# Reading a minibinder's interface with sigma-70 region 4

The target, region 4 of sigma-70 from Hoylesella oralis: MKKKNNERRSTSRFVEAMQSERPNMLRYARYRLGSREDAEDAVQDAFFMLCNREYGVGCDDIADLRGYLFRMLSNLCATRLRRTPYIEHLSTDVLRNLSAEQPSTFGQEYCKITLLLASIPDEQAEVIRLRIYGNKSFAEIAGILLLPLPTVKSRFRYGIDKIRKGMQPSHVEPLKAKK

The starting binder, 70 residues long: MSKIEKLEKALKKATDAENKVPARYLIALAKALDGDESTLEEVAKLKKELDKAFEKTEKVEMALEEEKKK

Co-folded model of the target and the binder:
Amino acid sequence: MKKKNNERRSTSRFVEAMQSERPNMLRYARYRLGSREDAEDAVQDAFFMLCNREYGVGCDDIADLRGYLFRMLSNLCATRLRRTPYIEHLSTDVLRNLSAEQPSTFGQEYCKITLLLASIPDEQAEVIRLRIYGNKSFAEIAGILLLPLPTVKSRFRYGIDKIRKGMQPSHVEPLKAKK
Amino acid sequence: MSKIEKLEKALKKATDAENKVPARYLIALAKALDGDESTLEEVAKLKKELDKAFEKTEKVEMALEEEKKK
Repeated sequence: MKKKNNERRSTSRFVEAMQSERPNMLRYARYRLGSREDAEDAVQDAFFMLCNREYGVGCDDIADLRGYLFRMLSNLCATRLRRTPYIEHLSTDVLRNLSAEQPSTFGQEYCKITLLLASIPDEQAEVIRLRIYGNKSFAEIAGILLLPLPTVKSRFRYGIDKIRKGMQPSHVEPLKAKK
Repeated sequence: MSKIEKLEKALKKATDAENKVPARYLIALAKALDGDESTLEEVAKLKKELDKAFEKTEKVEMALEEEKKK
């Protein structure tokens, strides 16, 4: 292939994708992993993996580098959570007690949303995370997850419905222990 | 108070303010998806608030990181 001069265009496209996506990637990973340190490491790993692919087989066959980066990041975050199953330590009782808590601080309200996301099917939670923290449109999410757009929208709707029910007072009532 | 300590306080304040917006946005968006078109204006407003809150936090984080390089 006589495209050595075009390597600079490919490299610029590559650098642009990483620079433009970094803020969204960091935000997504920070909320997914619960730690800015872990989020920065995951984003760095995704960039490193993309760089290795470019030097190896190349990225010319990847039309959407930004979507590809985010897919790698999503997979890296999922792998990190499986190796550090902090979410698996959350019981239904813990989630119910946090939901029944009426904290004065908005930080605890954010924790409540994150815990509710952990309590729904992960496929639904991921669409919501990408929409809110990844700043991705439904069309972009479809590209990241390799799903049809209608599937993405239905996962979002079902996930939101479950989160809405978890935020209702009837869901936060403690045991009906009938004093 | 050092410049780093001031920026750390600003970051906490920005993060605390930012954390209130996702829940409000999700609630409004769920209503709009249920066909409540009266919430579409609120969804658009909350999306702008969300983006602005994220940007403010990120600006403070960048300023803090730059100051720590000293």

The binder presents two helices to the target. Helix 1 lies against a hydrophobic patch that includes target I128, I132, F156 and I160, while helix 2 reaches toward target R27 and R36. Every structure and binding effect here is computed rather than measured, and may be mistaken. Mutations always refer to the binder, and the starting design is our first lead.

## K20N+A30S+L33F+L50I

Problem: In helix 1, K20 has no regular partner, A30 touches target I160 and R164, and L33 meets target F156 and R157. L50, in helix 2, rests on target I132. With K20N+A30S+L33F+L50I, is binding tightened or loosened?

Solution: Greatly loosened, by the look of the prediction. No dependable pose emerges. Packing may be disturbed, but we cannot single out one mutation.

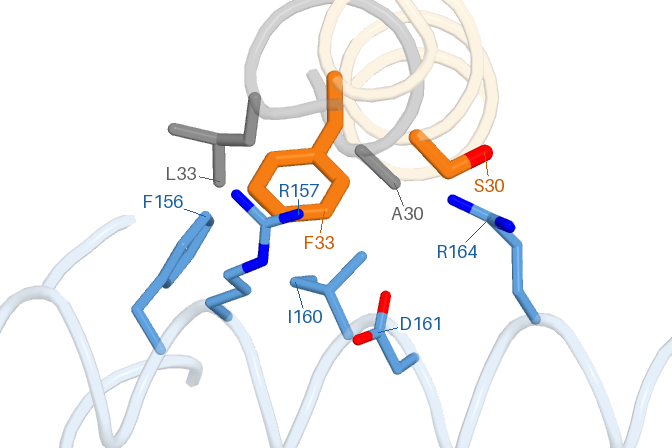
L33F and A30S near target F156, I160 and R164, with old side chains gray, new ones orange and target residues blue. Dashes in these pictures mark polar contacts in a single prediction; the text goes by what most predictions agree on, which may be fewer bonds.

## T15E+D16V+N19L+F54V

Problem: In helix 1, T15 grazes target R30, D16 grazes target F106, and N19 hydrogen-bonds to target Y31 and touches Y110. F54, in helix 2, contacts target R27, Y31 and Y133. Would T15E+D16V+N19L+F54V strengthen the grip?

Solution: No, the predicted grip weakens. E15 pairs with target R36, and V16 and L19 reach target F106. These gains perhaps cannot repay losing N19's hydrogen bond and F54's aromatic contacts.

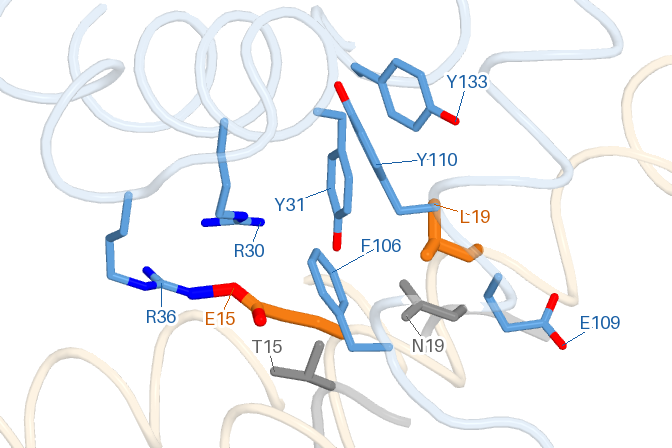
N19L and T15E near target Y31, R36 and F106.

## D34Y

Problem: D34, in the loop, forms salt bridges with target R157 and R164, though it sits near target D161. Describe how D34Y binds compared with the current lead.

Solution: It is predicted to bind more weakly, with no reliable placement. Attraction to the arginines probably outweighs repulsion from the aspartate.

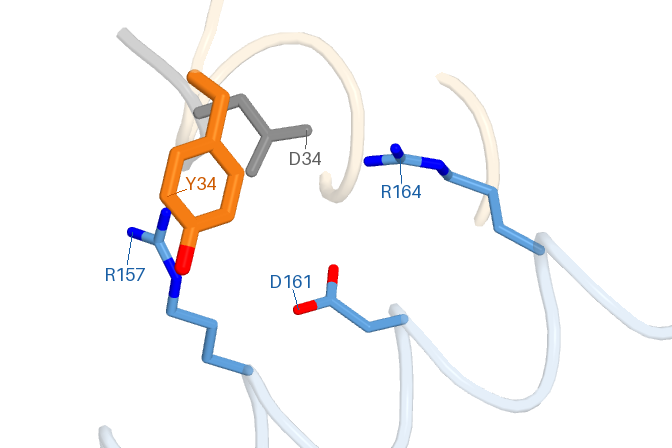
D34Y beside target R157, D161 and R164.

## E58N

Problem: E58, in helix 2, forms a salt bridge with target R27. Determine whether binding rises after E58N.

Solution: Yes, predicted binding rises, and this mutant becomes the current lead. The binder shifts, N58 touches target P23 and hydrogen-bonds to R27, and binder E18 takes up a salt bridge with that arginine. The shorter, neutral side chain may allow a better fit.

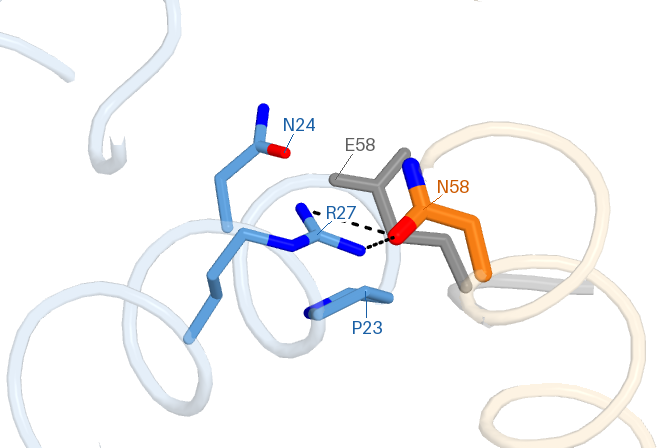
E58N beside target P23, N24 and R27.

## F54L

Problem: F54 now lies against target R27 and I132, with a backbone hydrogen bond to R27. Does F54L tighten or loosen binding?

Solution: It appears to loosen predicted binding greatly, leaving the pose uncertain. Leucine is hydrophobic too, so the ring's size and flat face probably matter.

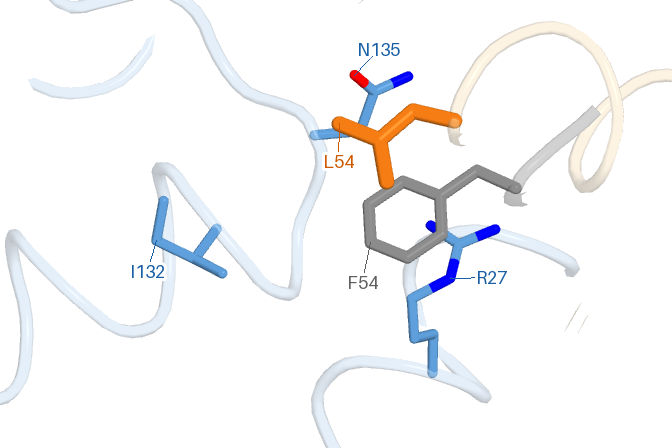
F54L near target R27, I132 and N135.

## E61W

Problem: E61, in helix 2, touches target P23 and pairs with target R36. Would E61W strengthen the binder's hold?

Solution: Yes, it strengthens predicted binding and joins E58N in the current lead. W61 contacts target L26, R30, R36 and E40, hydrogen-bonding to E40. Its broad ring likely buries more surface, while binder E8 supplies a replacement salt bridge to target R36.

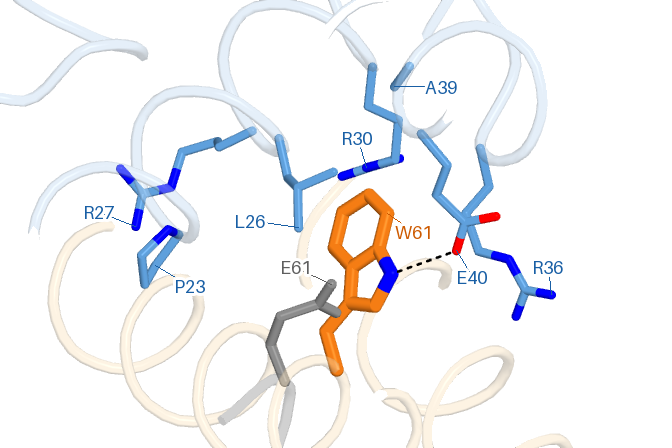
E61W among target L26, R30, R36 and E40.

## L29N

Problem: L29, in helix 1, rests on target I160. How does L29N bind compared with the current lead?

Solution: Far more weakly, the prediction says. N29 touches target F156 instead, and neighboring binder residues gain contacts. Those contacts hardly explain the drop, though burying a polar amide may be costly in this setting.

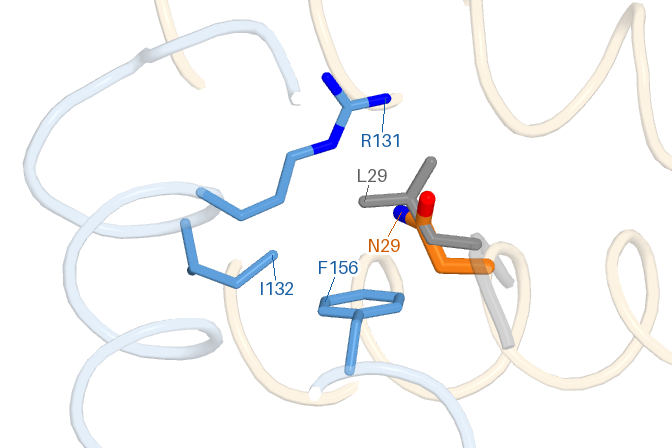
L29N near target R131, I132 and F156.

## E65P

Problem: E65, late in helix 2, pairs with target R22 and lies near target E40. Determine whether binding rises after E65P.

Solution: No, predicted binding falls sharply. P65 finds no lasting partner, the binder moves, and helix 1 loses contacts with target R30 and R36. Proline removes the charge and probably distorts the helix.

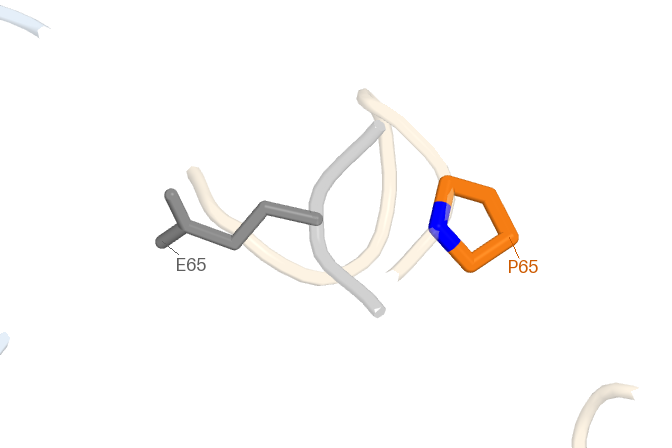
E65P, with no target residue close enough to be drawn.

## E18D

Problem: E18, in helix 1, pairs with target R30, and both touches and hydrogen-bonds to target Y31. With E18D, is binding tightened or loosened?

Solution: Much loosened, judging by the model. D18 keeps the salt bridge but loses target Y31. Aspartate presumably has the charge without the reach.

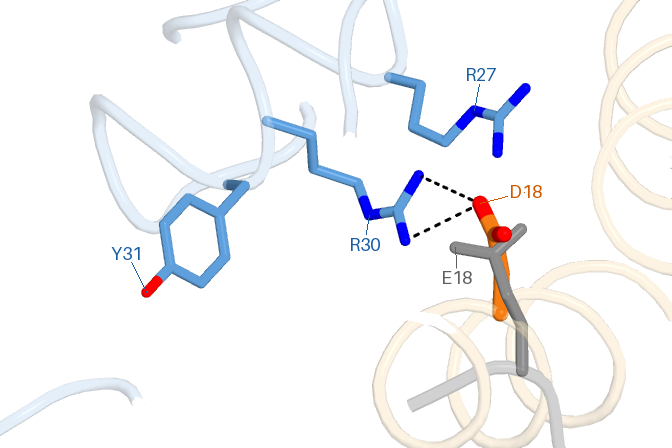
E18D near target R27, R30 and Y31.

## E18M

Problem: Consider E18 again, between target R30 and Y31. Would E18M strengthen the grip?

Solution: No, the predicted grip is far weaker, and no convincing pose is found. Methionine offers length but little hydrogen bonding, suggesting that this position needs a polar tip too.

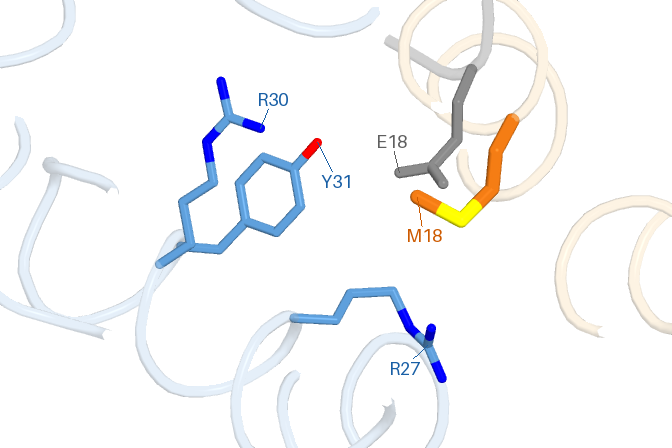
E18M near target R27, R30 and Y31.

## A17F+E18D+I27A+L64F

Problem: In helix 1, A17 has no settled contact, E18 engages target R30 and Y31, and I27 touches target L116 and M167. L64, in helix 2, brushes target R36. Compare A17F+E18D+I27A+L64F with the current lead.

Solution: It is expected to bind far more weakly. F17 reaches target F106, D18 pairs with target R27, A27 keeps only target M167, and F64 lacks a partner. Binder N19 loses its hydrogen bond. E18D is a suspect, given its result alone, but the others may contribute.

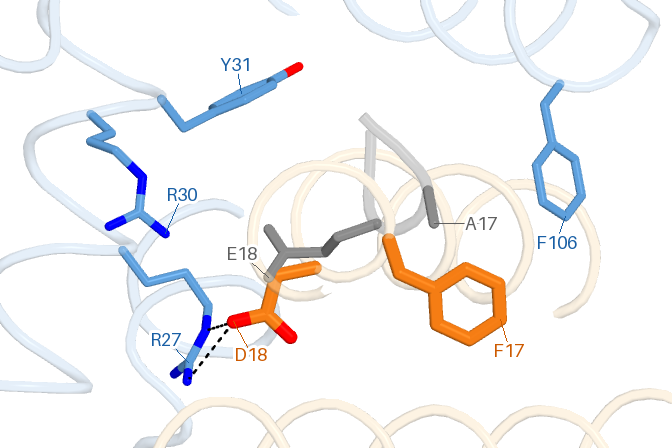
E18D and A17F near target R27, Y31 and F106.

## F54T

Problem: F54 sits against target R27 and I132. Determine whether binding rises after F54T.

Solution: No, computed binding falls steeply. In a shifted pose, T54 touches target P23 and hydrogen-bonds to R27 but leaves I132. A small polar group seemingly cannot replace the ring.

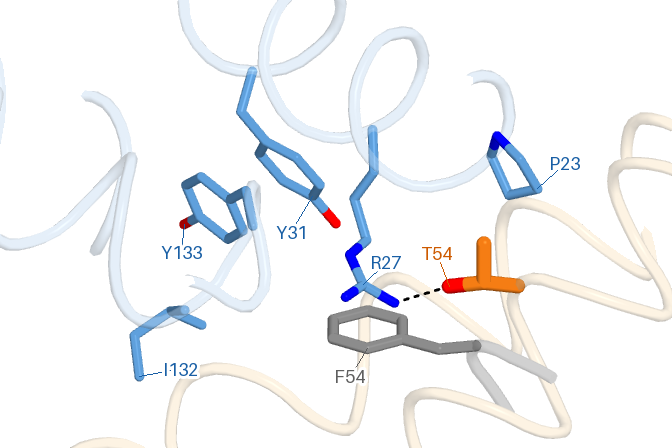
F54T near target P23, R27 and I132.

## T15V+D34W+F54L+M62Y

Problem: T15 touches target R30, D34 pairs with target R164, F54 contacts target R27 and I132, and M62, in helix 2, meets target P23. Does T15V+D34W+F54L+M62Y tighten or loosen binding?

Solution: It looks far looser in the prediction, with no trustworthy pose. F54L alone could account for that, so we learn little about the rest.

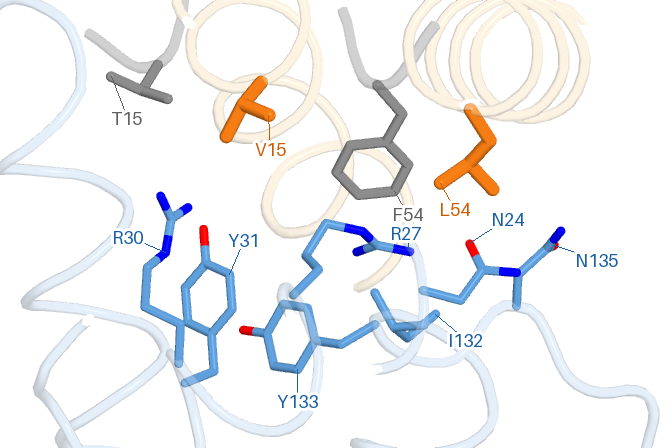
F54L and T15V near target R27, R30 and I132.

## E18Q+L29N+A30V+K47D

Problem: E18 engages target R30 and Y31, L29 touches target I160, and A30 meets target I163 and R164. K47, in helix 2, has no consistent partner. Would E18Q+L29N+A30V+K47D strengthen the grip?

Solution: Yes, predicted binding strengthens, and all four mutations enter the current lead. The binder repositions, with Q18 hydrogen-bonding to target R27, N29 against target F156 and I160, V30 against target I160 and R164, and D47 paired with target R131.

Reversing the charge near an arginine plausibly helps, as may valine's extra bulk, but neither is isolated. L29N was unfavorable alone, so either the new pose accommodates it or its companions outweigh its cost.

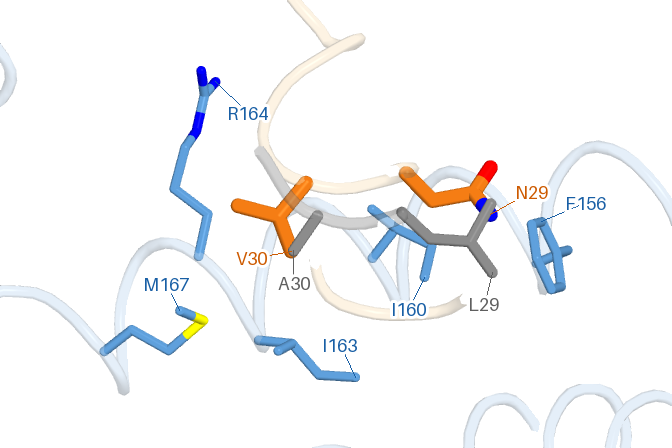
A30V and L29N near target F156, I160 and R164.

## N19L

Problem: N19 hydrogen-bonds to target Y31. Describe how N19L binds relative to the current lead.

Solution: Its modelled binding is weaker. L19 touches target T105 and F106 instead, which apparently does not make up for the hydrogen bond.

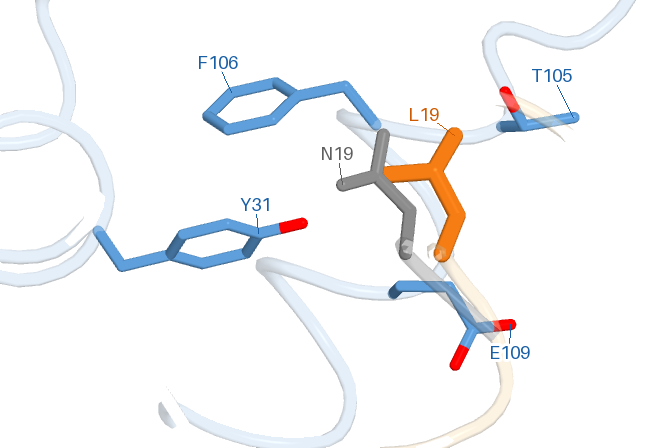
N19L near target Y31, T105 and F106.

## N29I+D47E+N58E+W61Y

Problem: N29 touches target F156 and I160, and D47 pairs with target R131. N58 touches target P23 and hydrogen-bonds to N24 and R27, while W61 rests on target R22 and P23. Determine whether binding rises after N29I+D47E+N58E+W61Y.

Solution: No, predicted binding drops sharply and the placement becomes uncertain. Undoing E58N and shrinking W61 are plausible causes, although these mutations cannot be separated.

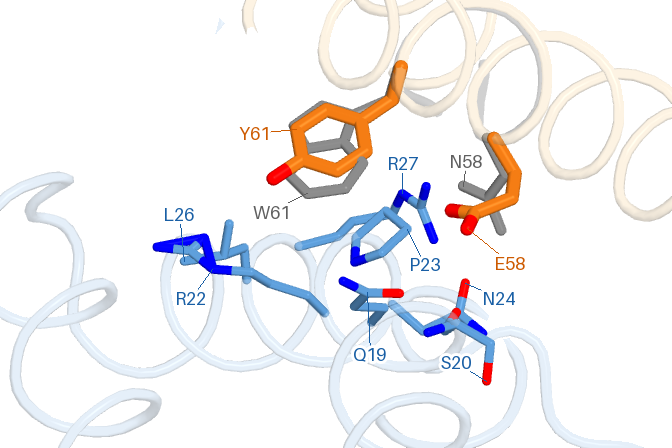
N58E and W61Y near target R22, P23, N24 and R27.

## V30I

Problem: V30 lies against target I160 and R164. With V30I, is binding tightened or loosened?

Solution: Seemingly neither, in the prediction, so the current lead keeps valine. I30 has the same partners, while binder L26 loses target I128. The extra carbon appears tolerated without benefit.

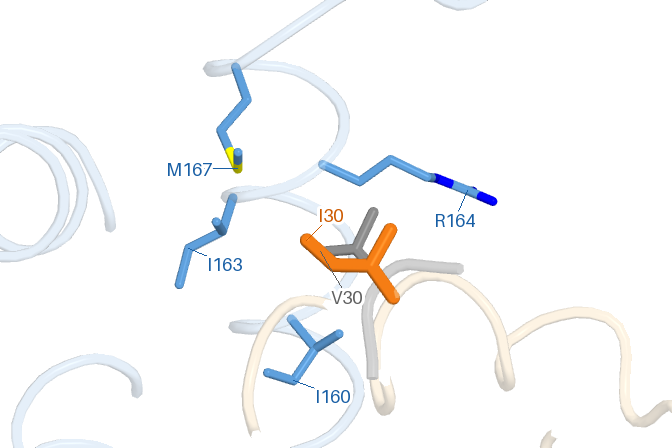
V30I near target I160, I163, R164 and M167.

## What this target wants

The best design carries E18Q+L29N+A30V+K47D+E58N+E61W. It is predicted to bind far better than the start, with a confidently modelled interface.

Its sequence: MSKIEKLEKALKKATDAQNKVPARYLIANVKALDGDESTLEEVAKLDKELDKAFEKTNKVWMALEEEKKK

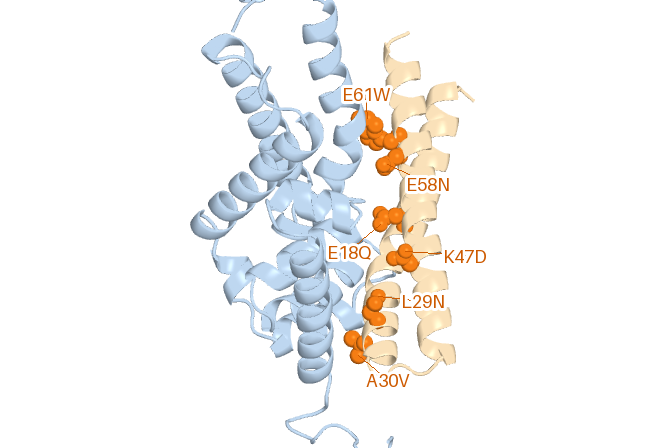
The final complex, with the target pale blue, the binder pale orange and side chains that differ from the start as orange spheres.

The predictions favor a hydrophobic core with polar edges. Binder P22, Y25, L26, V30 and L33 cover the patch around target I132, F156 and I160, with valine or isoleucine serving at 30. Position 54 favors phenylalanine against target R27 and I132, and 61 favors tryptophan, which ends up on target R22 and P23.

Around this core, the models favor asparagine at 19 for target Y31, asparagine at 58 for target N24 and R27, and a long polar side chain at 18. Acidic D34 faces target R164, while D47 and D51 face target R131.

The predictions argue against shrinking F54, placing proline at 65, using aspartate or methionine at 18, and trading the polar groups at 19 or 34 for hydrophobic bulk. They support N29 only alongside the mutations that accompanied it.